# Antibody Fv variants against phage regulatory protein CII

Target, phage regulatory protein CII from Xanthomonadaceae: MHIIDAAHKTVHAYPGGSESLAPRIGMSAAVLRNKVNPNNTTHHLTLVEASEVMGVTGDDRILHALAAQHGYTLQRVDTPTTGSLLTALLSASSAKGKLAEIINDALADGRITPNEANDIATSCGDAQAFLAQVAQHARAAVEKGRAAA

Starting Fv, heavy chain (HC) and light chain (LC): VH: QVQLVQSGAEVKETGESLNISCKVSGNSFKSYYVSWVRQMPGNGLEWMGRIENDDGYANYRPSFQGHVTISADKSTSTAYLQWRSLKASDTAMYYCARESFDPDSDDYYYLALGIWGQGTMVTVSS VL: EIVMTQSPLTLPVTPGAPASISCRSSQSLLDDDGNNFLDWYLQKPGQSPQLLIYLASNRFSGVPDRFSGSGSGTDFTLKISRVEAEDVGVYYCMQDVNLADFGQGTRLEIK

Computed backbone of the complex, before any changes:
Amino acid sequence: MHIIDAAHKTVHAYPGGSESLAPRIGMSAAVLRNKVNPNNTTHHLTLVEASEVMGVTGDDRILHALAAQHGYTLQRVDTPTTGSLLTALLSASSAKGKLAEIINDALADGRITPNEANDIATSCGDAQAFLAQVAQHARAAVEKGRAAA
Amino acid sequence: QVQLVQSGAEVKETGESLNISCKVSGNSFKSYYVSWVRQMPGNGLEWMGRIENDDGYANYRPSFQGHVTISADKSTSTAYLQWRSLKASDTAMYYCARESFDPDSDDYYYLALGIWGQGTMVTVSS
Amino acid sequence: EIVMTQSPLTLPVTPGAPASISCRSSQSLLDDDGNNFLDWYLQKPGQSPQLLIYLASNRFSGVPDRFSGSGSGTDFTLKISRVEAEDVGVYYCMQDVNLADFGQGTRLEIK
Repeated sequence: MHIIDAAHKTVHAYPGGSESLAPRIGMSAAVLRNKVNPNNTTHHLTLVEASEVMGVTGDDRILHALAAQHGYTLQRVDTPTTGSLLTALLSASSAKGKLAEIINDALADGRITPNEANDIATSCGDAQAFLAQVAQHARAAVEKGRAAA
Repeated sequence: QVQLVQSGAEVKETGESLNISCKVSGNSFKSYYVSWVRQMPGNGLEWMGRIENDDGYANYRPSFQGHVTISADKSTSTAYLQWRSLKASDTAMYYCARESFDPDSDDYYYLALGIWGQGTMVTVSS
Repeated sequence: EIVMTQSPLTLPVTPGAPASISCRSSQSLLDDDGNNFLDWYLQKPGQSPQLLIYLASNRFSGVPDRFSGSGSGTDFTLKISRVEAEDVGVYYCMQDVNLADFGQGTRLEIK
């Protein structure tokens, strides 16, 4: 998704659209509609305004689109921990097993279809997300150790 | 070459439902707003509301909120103005209008109503 | 809602003479970017409205240069330098800062 399309959809998916969102970010509705209009080539949200839109809506689609455009995926730093380091490792291992199964099935017919390529990409994303949770649990374990000392 | 073609004139009775349409043809924009404007006989223009054609919320002038529904179908490039129960005071000419940019300007930062439909006359007998 | 007040409501003009129509808003139409979200429309007899001026002072494509818009904040003016027979109709100002509101209209007549 292009970042301009992400900004447009964020504003118009907000309940009441630009008319409801604009006052919350100190802007007129007309200005907001223009700045997120994908047909506009000269006026866009400033970085500060895009940050405010994400903050007020709780929709980080703009940030994810920008990261994807530059070849990055995002992981939320303050994601609450559920389960344990061991549980996160087991989930990551399970996701890797699923990925291997999907790749094996895709290669069995000698061609990778667009749907199979999408399935591989999705499964890679799942495995990456679980590995990021392992890292988060490791950080949380340091905080517990600090507090206990 | 963008044109807004509205559905034909309607003669209805109080309490009937109605759906009138505004088809946008010749459009190269993937996203645009359509506004509905009422003109009661012998009166001026009244802006009723607008909708973005791609899954946007409709926004209404408060006096029309709850009385009419504005909707859009992106697949057919058509906007709709709908009544569940017509009143005699709904007798009016109804225009759709679309935002446009000035083709003589390098700046597409504009949302004025540059393109108008031909109007749909709605007559509601009591 | 923003109340849009036009004056005069009826404007008889001799052909070739200048004309001036005033529009006042109950709230400022000036945004943080310095734009005034005020547009002018003409509805000729029996026709759909047409856009004349956008953002207070910009002529829309195809509009003759005898039309000009000026003003800022709450006070706006549409001027016609030399009125022609084809200019007959009702002129409306409209704000588009938040929702939209039309003025009540000014009927321009040739006398």

The site comprises helical residues from Asp5 to Glu19 and from Ala29 to Asn34, the loop glycines Gly16 and Gly17, and a polar loop from Asn37 to His43. Binder residues carry an HC or LC prefix, and unprefixed residues belong to the target. Numbering is sequential along each chain and follows no antibody scheme. All structures and outcomes are computed predictions, not measurements.

## 1. HC positions 108 and 110

This CDR-H3 variant has aspartate in place of both HC Tyr108, which rests against Asn39 and Thr41, and HC Tyr110, which only grazes Asn34. Predicted binding is about the same as for the starting design, which is retained.

HC Asp108 hydrogen bonds to Thr41 and, through its backbone, to Asn40 and Thr42, while HC Asp110 stays peripheral. The new polar contacts may just offset the loss of the aromatic rings.

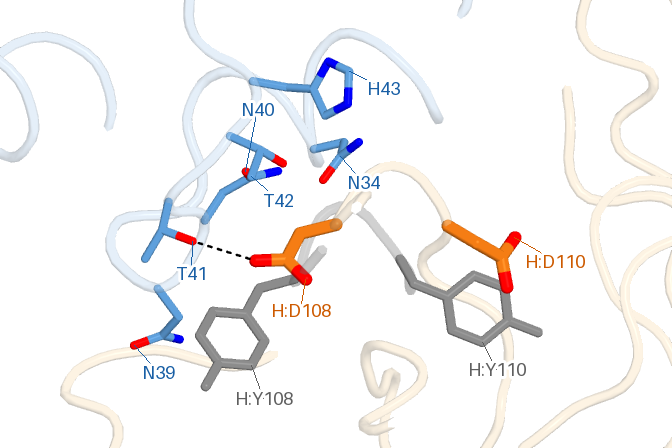
Aspartates at HC 108 and 110 with Asn34 and Asn39 to His43, showing old side chains in gray, new ones in orange and target residues in blue. The close-ups each come from a single predicted structure, whose polar contacts are dashed; only those that persist from model to model count as bonds in the text.

## 2. HC positions 29 and 57

Threonine stands in place of HC Phe29, which touches Asn39 from CDR-H1, and phenylalanine in place of HC Tyr57, which lies along Ala13 to Gly16 from CDR-H2. The variant is a comparable predicted binder and is not carried forward.

HC Thr29 still meets Asn39, and HC Phe57 settles against His12, Gly16 and Gly17. Neither the ring at HC 29 nor the hydroxyl at HC 57 appears essential.

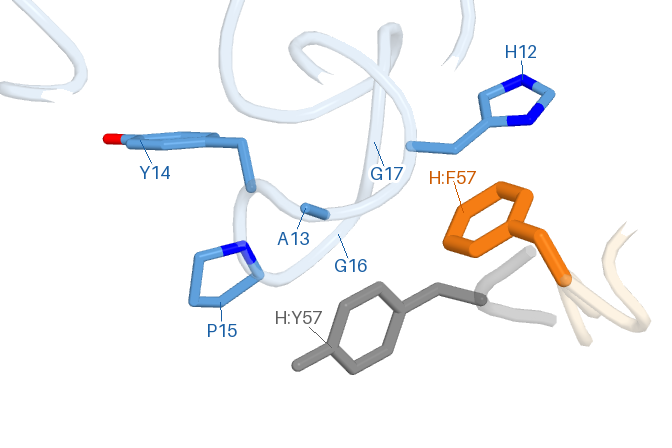
Phenylalanine in place of HC Tyr57, with His12 to Gly17.

## 3. LC positions 96 and 97

CDR-L3 receives leucine in place of LC Asp96, a salt-bridge partner of Arg33, and aspartate in place of LC Val97, whose backbone hydrogen bonds to that of Ala30. The result is a poorer predicted binder, and the starting design stands.

No reliable pose emerges. Leucine cannot balance the charge of Arg33, and the new carboxylate may be unwelcome near Ala30, but either substitution could be responsible.

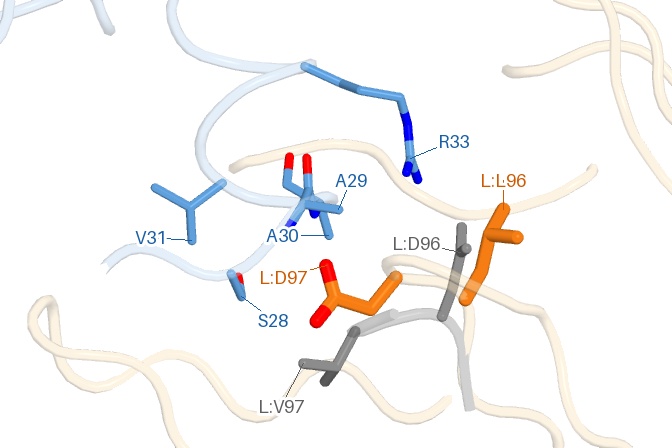
LC Leu96 and LC Asp97, overlaid on the earlier pose, with Ser28 to Val31 and Arg33.

## 4. HC position 110

The sole substitution is aspartate in place of HC Tyr110, at the fringe of the interface near Asn34. This variant is a poorer predicted binder and is set aside.

Its placement on the target is uncertain, and the tyrosine's slight contact does not explain the loss. Comparison with variant 1 suggests that HC Asp108 compensates for this substitution.

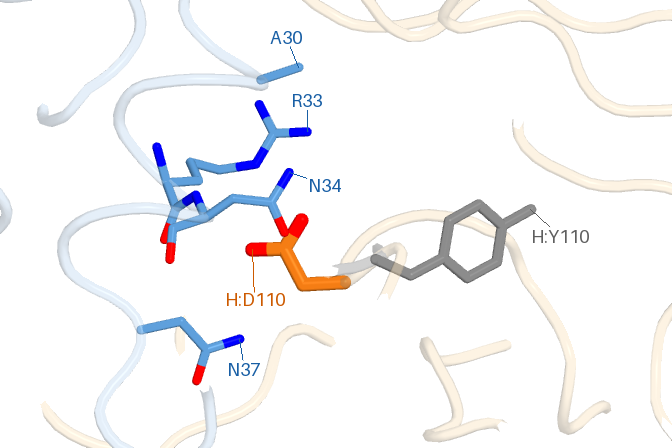
HC Asp110, overlaid on the earlier pose, with Ala30, Arg33, Asn34 and Asn37.

## 5. HC positions 108 and 109

Aspartate appears in place of HC Tyr108, beside Asn39 and Thr41, and of HC Tyr109, which leans on Asn34 and His43. Predicted binding is essentially unchanged, so the starting design remains the best so far.

HC Asp109 keeps those neighbors and hydrogen bonds to Asn40 and His43. HC Asp108 makes only a backbone hydrogen bond to Asn37, and HC Asp107 loses its bond to Thr42. The adjacent carboxylates may compete for the same loop.

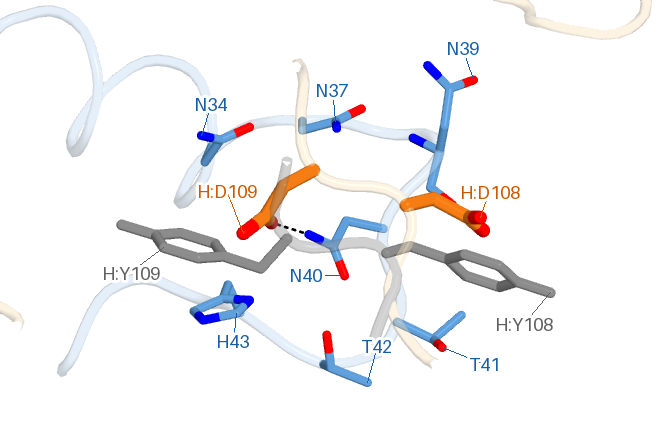
Aspartates at HC 108 and 109, with Asn34, Asn37 and Asn39 to His43.

## 6. HC positions 52 and 108

Here aspartate is in place of HC Glu52, a CDR-H2 residue that scarcely reaches His8 and His12, and of HC Tyr108, against Asn39 and Thr41. The pair gives a better predicted binder, which becomes the best design so far.

HC Asp52 hydrogen bonds to His8 and sits against His12, which nearby HC Asp55 now also engages. HC Asp108 bonds to the side chains and backbone of Thr41 and Thr42. Short carboxylates seem to fit these hydrogen-bond donors, although neither substitution is tested alone.

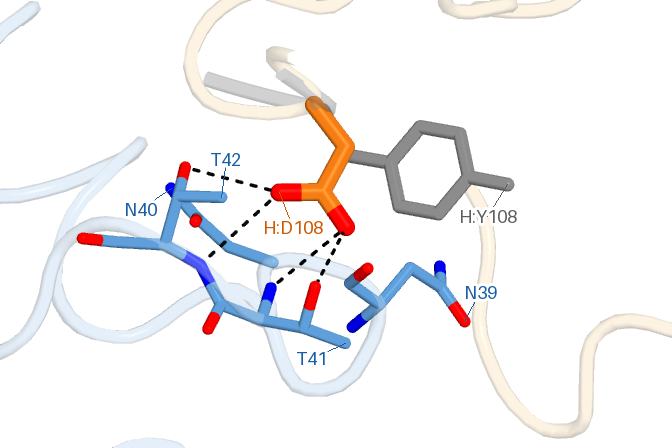
Aspartate in place of HC Tyr108, with Asn39 to Thr42.

## 7. HC position 33 and LC position 33

Lysine is in place of HC Tyr33, which hydrogen bonds to His12 and lies against both His12 and Arg33. Serine is in place of LC Asp33, a CDR-L1 residue in marginal contact with Val31 and Lys35. The variant is a much poorer predicted binder, and variant 6 is kept.

The complex has no dependable pose. Exchanging a well-seated ring for a positive charge near Arg33 is the likelier cause, though the serine may contribute.

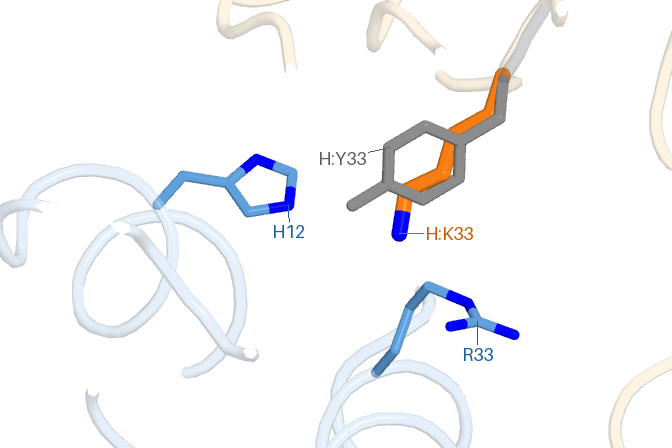
HC Lys33, overlaid on the earlier pose, with His12 and Arg33.

## 8. HC position 55 and LC position 33

This variant has glutamate in place of both HC Asp55, which hydrogen bonds to His12, and LC Asp33, at the edge of Val31 and Lys35. It is a poorer predicted binder than variant 6 and is dropped.

LC Glu33 gains a salt bridge with Lys35, but HC Glu55 nearly loses touch with His12, and HC Tyr57 gives up contacts with Gly16 and Gly17. The extra methylene at HC 55 probably displaces the carboxylate from the histidine.

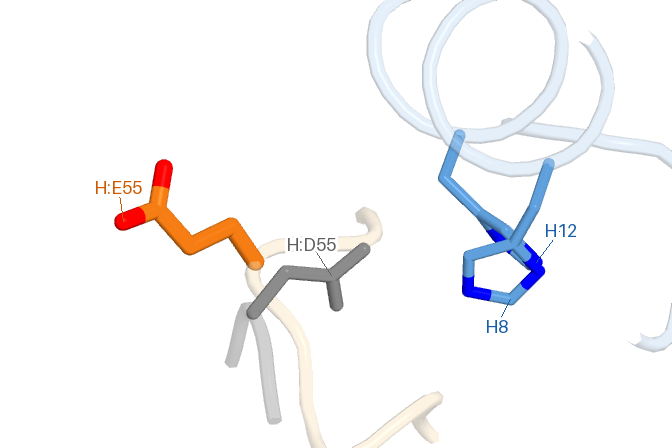
Glutamate in place of HC Asp55, with His8 and His12.

## 9. HC positions 110 and 113

CDR-H3 receives aspartate in place of HC Tyr110, which brushes Asn34, and alanine in place of HC Leu113, which has no consistent target contact. A better predicted binder results, and both substitutions join the best design so far.

HC Asp110 now forms a salt bridge with Arg33 and a backbone hydrogen bond to Asn34, while HC Ala113 stays clear of the target. Given variants 1 and 4, this aspartate seems to depend on context. The smaller residue at HC 113, or the substitutions from variant 6, may help the loop present it to the arginine.

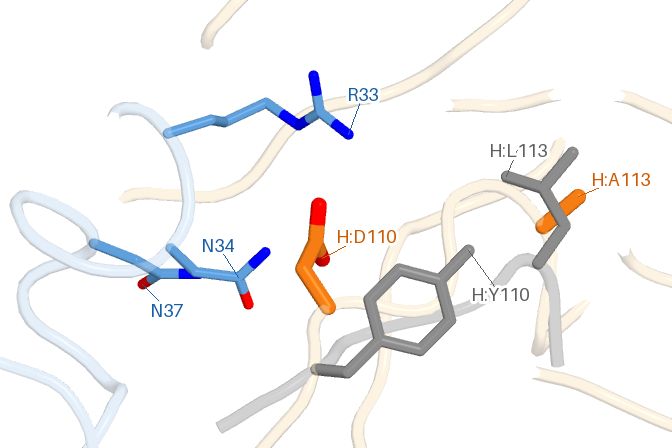
HC Asp110 and HC Ala113, with Arg33, Asn34 and Asn37.

## 10. HC position 52 and LC position 99

Glutamate returns in place of HC Asp52, which now hydrogen bonds to His8 and His12. Tyrosine is in place of LC Leu99, which touches Glu19 and bonds to it through the backbone. The combination is a much poorer predicted binder, leaving variant 9 ahead.

LC Tyr99 preserves the Glu19 contacts. HC Glu52 touches both histidines without hydrogen bonding, and HC Asp55 turns from His12 to Lys9. Disruption around the histidines plausibly explains the loss, although a cost from the bulkier tyrosine cannot be excluded.

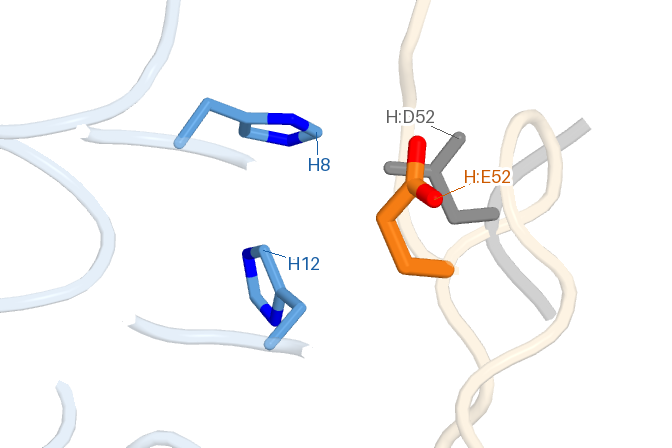
Glutamate in place of HC Asp52, with His8 and His12.

## 11. HC positions 55 and 109

The substitutions are glutamate in place of HC Asp55, bonded to His12, and aspartate in place of HC Tyr109, resting on His43. Compared with variant 9, this is a far poorer predicted binder, and neither is adopted.

HC Asp109 hydrogen bonds to His43 and touches Thr42, but HC Glu55 again all but leaves His12. HC Tyr57 loses its bonds to the Gly16 and Gly17 backbone. The echo of variant 8 implicates the glutamate, though an unbroken run of aspartates from HC 107 to 110 may also be unfavorable.

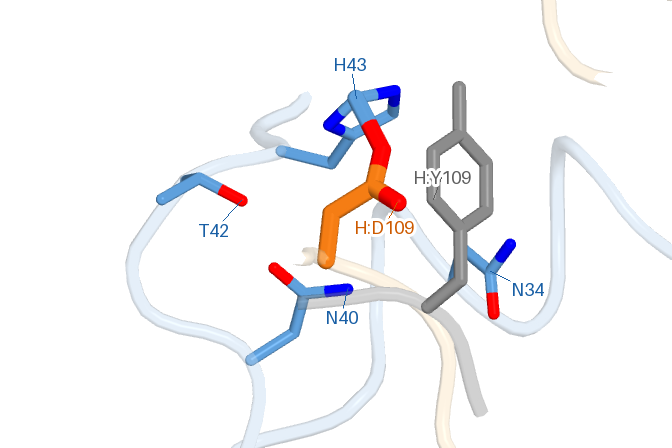
Aspartate in place of HC Tyr109, with Asn34, Asn40, Thr42 and His43.

## 12. HC position 33 and LC position 96

Leucine is in place of HC Tyr33, which spans His12 and Arg33, and glutamate in place of LC Asp96, which holds Arg33 by a salt bridge and a backbone hydrogen bond. The variant is a much poorer predicted binder, so variant 9 stays.

No pose is well supported. Leucine lacks the flat ring and hydroxyl, and glutamate keeps the charge but alters its reach. Both may disturb the fit around Arg33.

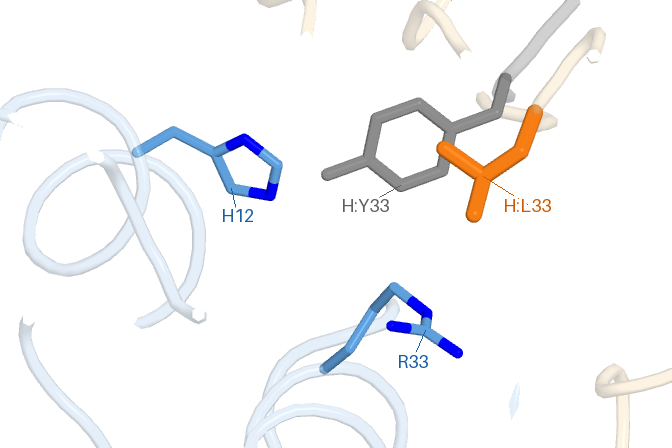
Leucine in place of HC Tyr33, with His12 and Arg33.

## 13. HC positions 33 and 54

Valine stands in place of HC Tyr33, against His12 and Arg33, and glutamate in place of HC Asp54, now only just in reach of Lys9. Again the outcome is a far poorer predicted binder, and variant 9 is retained.

The binding mode is unresolved. Valine is probably too short to span the two target residues. Every variant lacking HC Tyr33 fares badly, which points to the tyrosine, although each carries a second substitution.

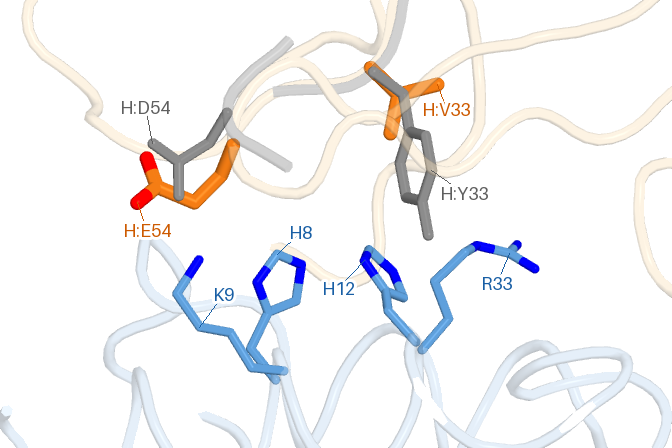
HC Val33 and HC Glu54, overlaid on the earlier pose, with His8, Lys9, His12 and Arg33.

## 14. LC position 98

CDR-L3 has aspartate in place of LC Asn98, which makes glancing contact with Glu19. This single substitution yields a much poorer predicted binder and is not kept.

The new carboxylate lies close to that of Glu19, and HC Asp108 loses its backbone bond to Asn40. Because aspartate and asparagine are nearly the same size, charge repulsion is the probable cause.

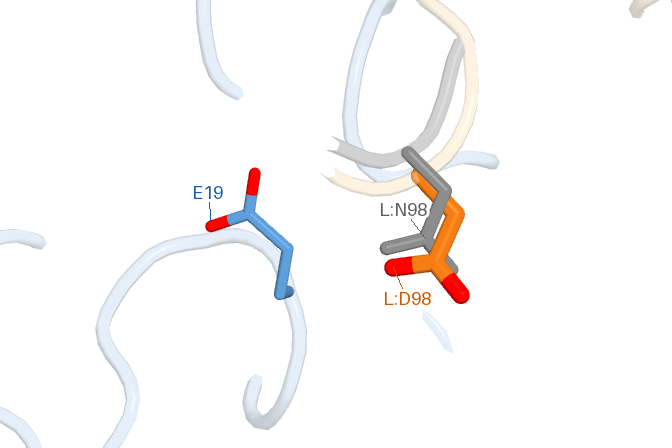
Aspartate in place of LC Asn98, with Glu19.

## 15. HC position 57

Leucine is in place of HC Tyr57, which contacts His12 and Gly17 and hydrogen bonds to the backbone of Gly16 and Gly17. The variant is a better predicted binder than variant 9 and replaces it.

HC Leu57 nestles against His12 and both glycines. HC Asn59 regains a hydrogen bond to the Gly16 backbone and contact with Glu19, although HC Asp52 loses its bond to His8. A compact nonpolar side chain may suit this glycine-lined surface while leaving room for the asparagine.

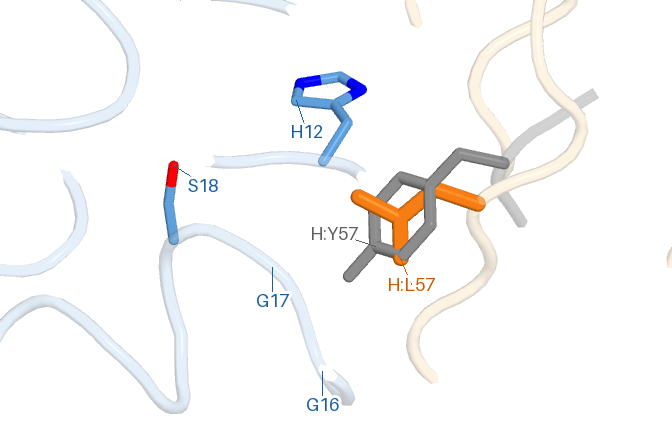
Leucine in place of HC Tyr57, with His12 and Gly16 to Ser18.

## Final design and the preferences of the site

The best design overall is variant 15: VH: QVQLVQSGAEVKETGESLNISCKVSGNSFKSYYVSWVRQMPGNGLEWMGRIDNDDGLANYRPSFQGHVTISADKSTSTAYLQWRSLKASDTAMYYCARESFDPDSDDDYDLAAGIWGQGTMVTVSS VL: EIVMTQSPLTLPVTPGAPASISCRSSQSLLDDDGNNFLDWYLQKPGQSPQLLIYLASNRFSGVPDRFSGSGSGTDFTLKISRVEAEDVGVYYCMQDVNLADFGQGTRLEIK

It carries HC Asp52, HC Leu57, HC Asp108, HC Asp110 and HC Ala113. It is a far better predicted binder than the starting design, and its interface is modelled with confidence.

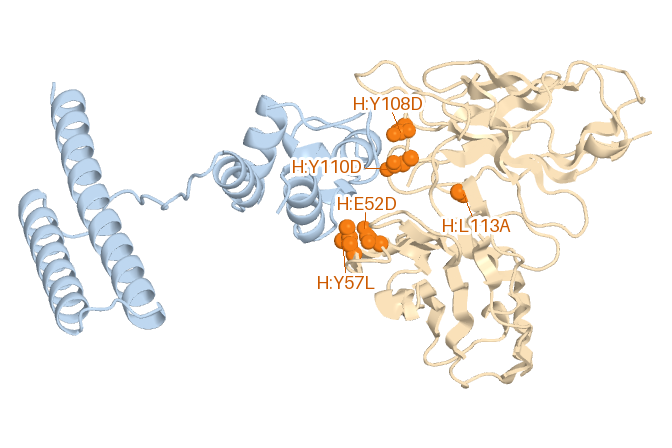
The final complex, with the target in pale blue, the binder in pale orange and side chains that differ from the start as orange spheres.

Around His12, the predictions favor tyrosine at HC 33, which also reaches Arg33, short aspartates at HC 52 and 55, and leucine at HC 57 against the glycines. Along Asn34 to His43, they favor aspartates at HC 107, 108 and 110 that hydrogen bond through side chain or backbone, with tyrosine retained at HC 109. HC Asp110 is favored only in combination, here with HC Ala113 and the earlier substitutions. They also support keeping LC Asp96 beside Arg33, LC Val97 beside Ala30 and HC Arg50 paired with Glu19.

The changes to avoid, on these predictions, are replacing HC Tyr33, lengthening the aspartates beside His12 to glutamate, and putting a negative charge at LC 98, next to Glu19.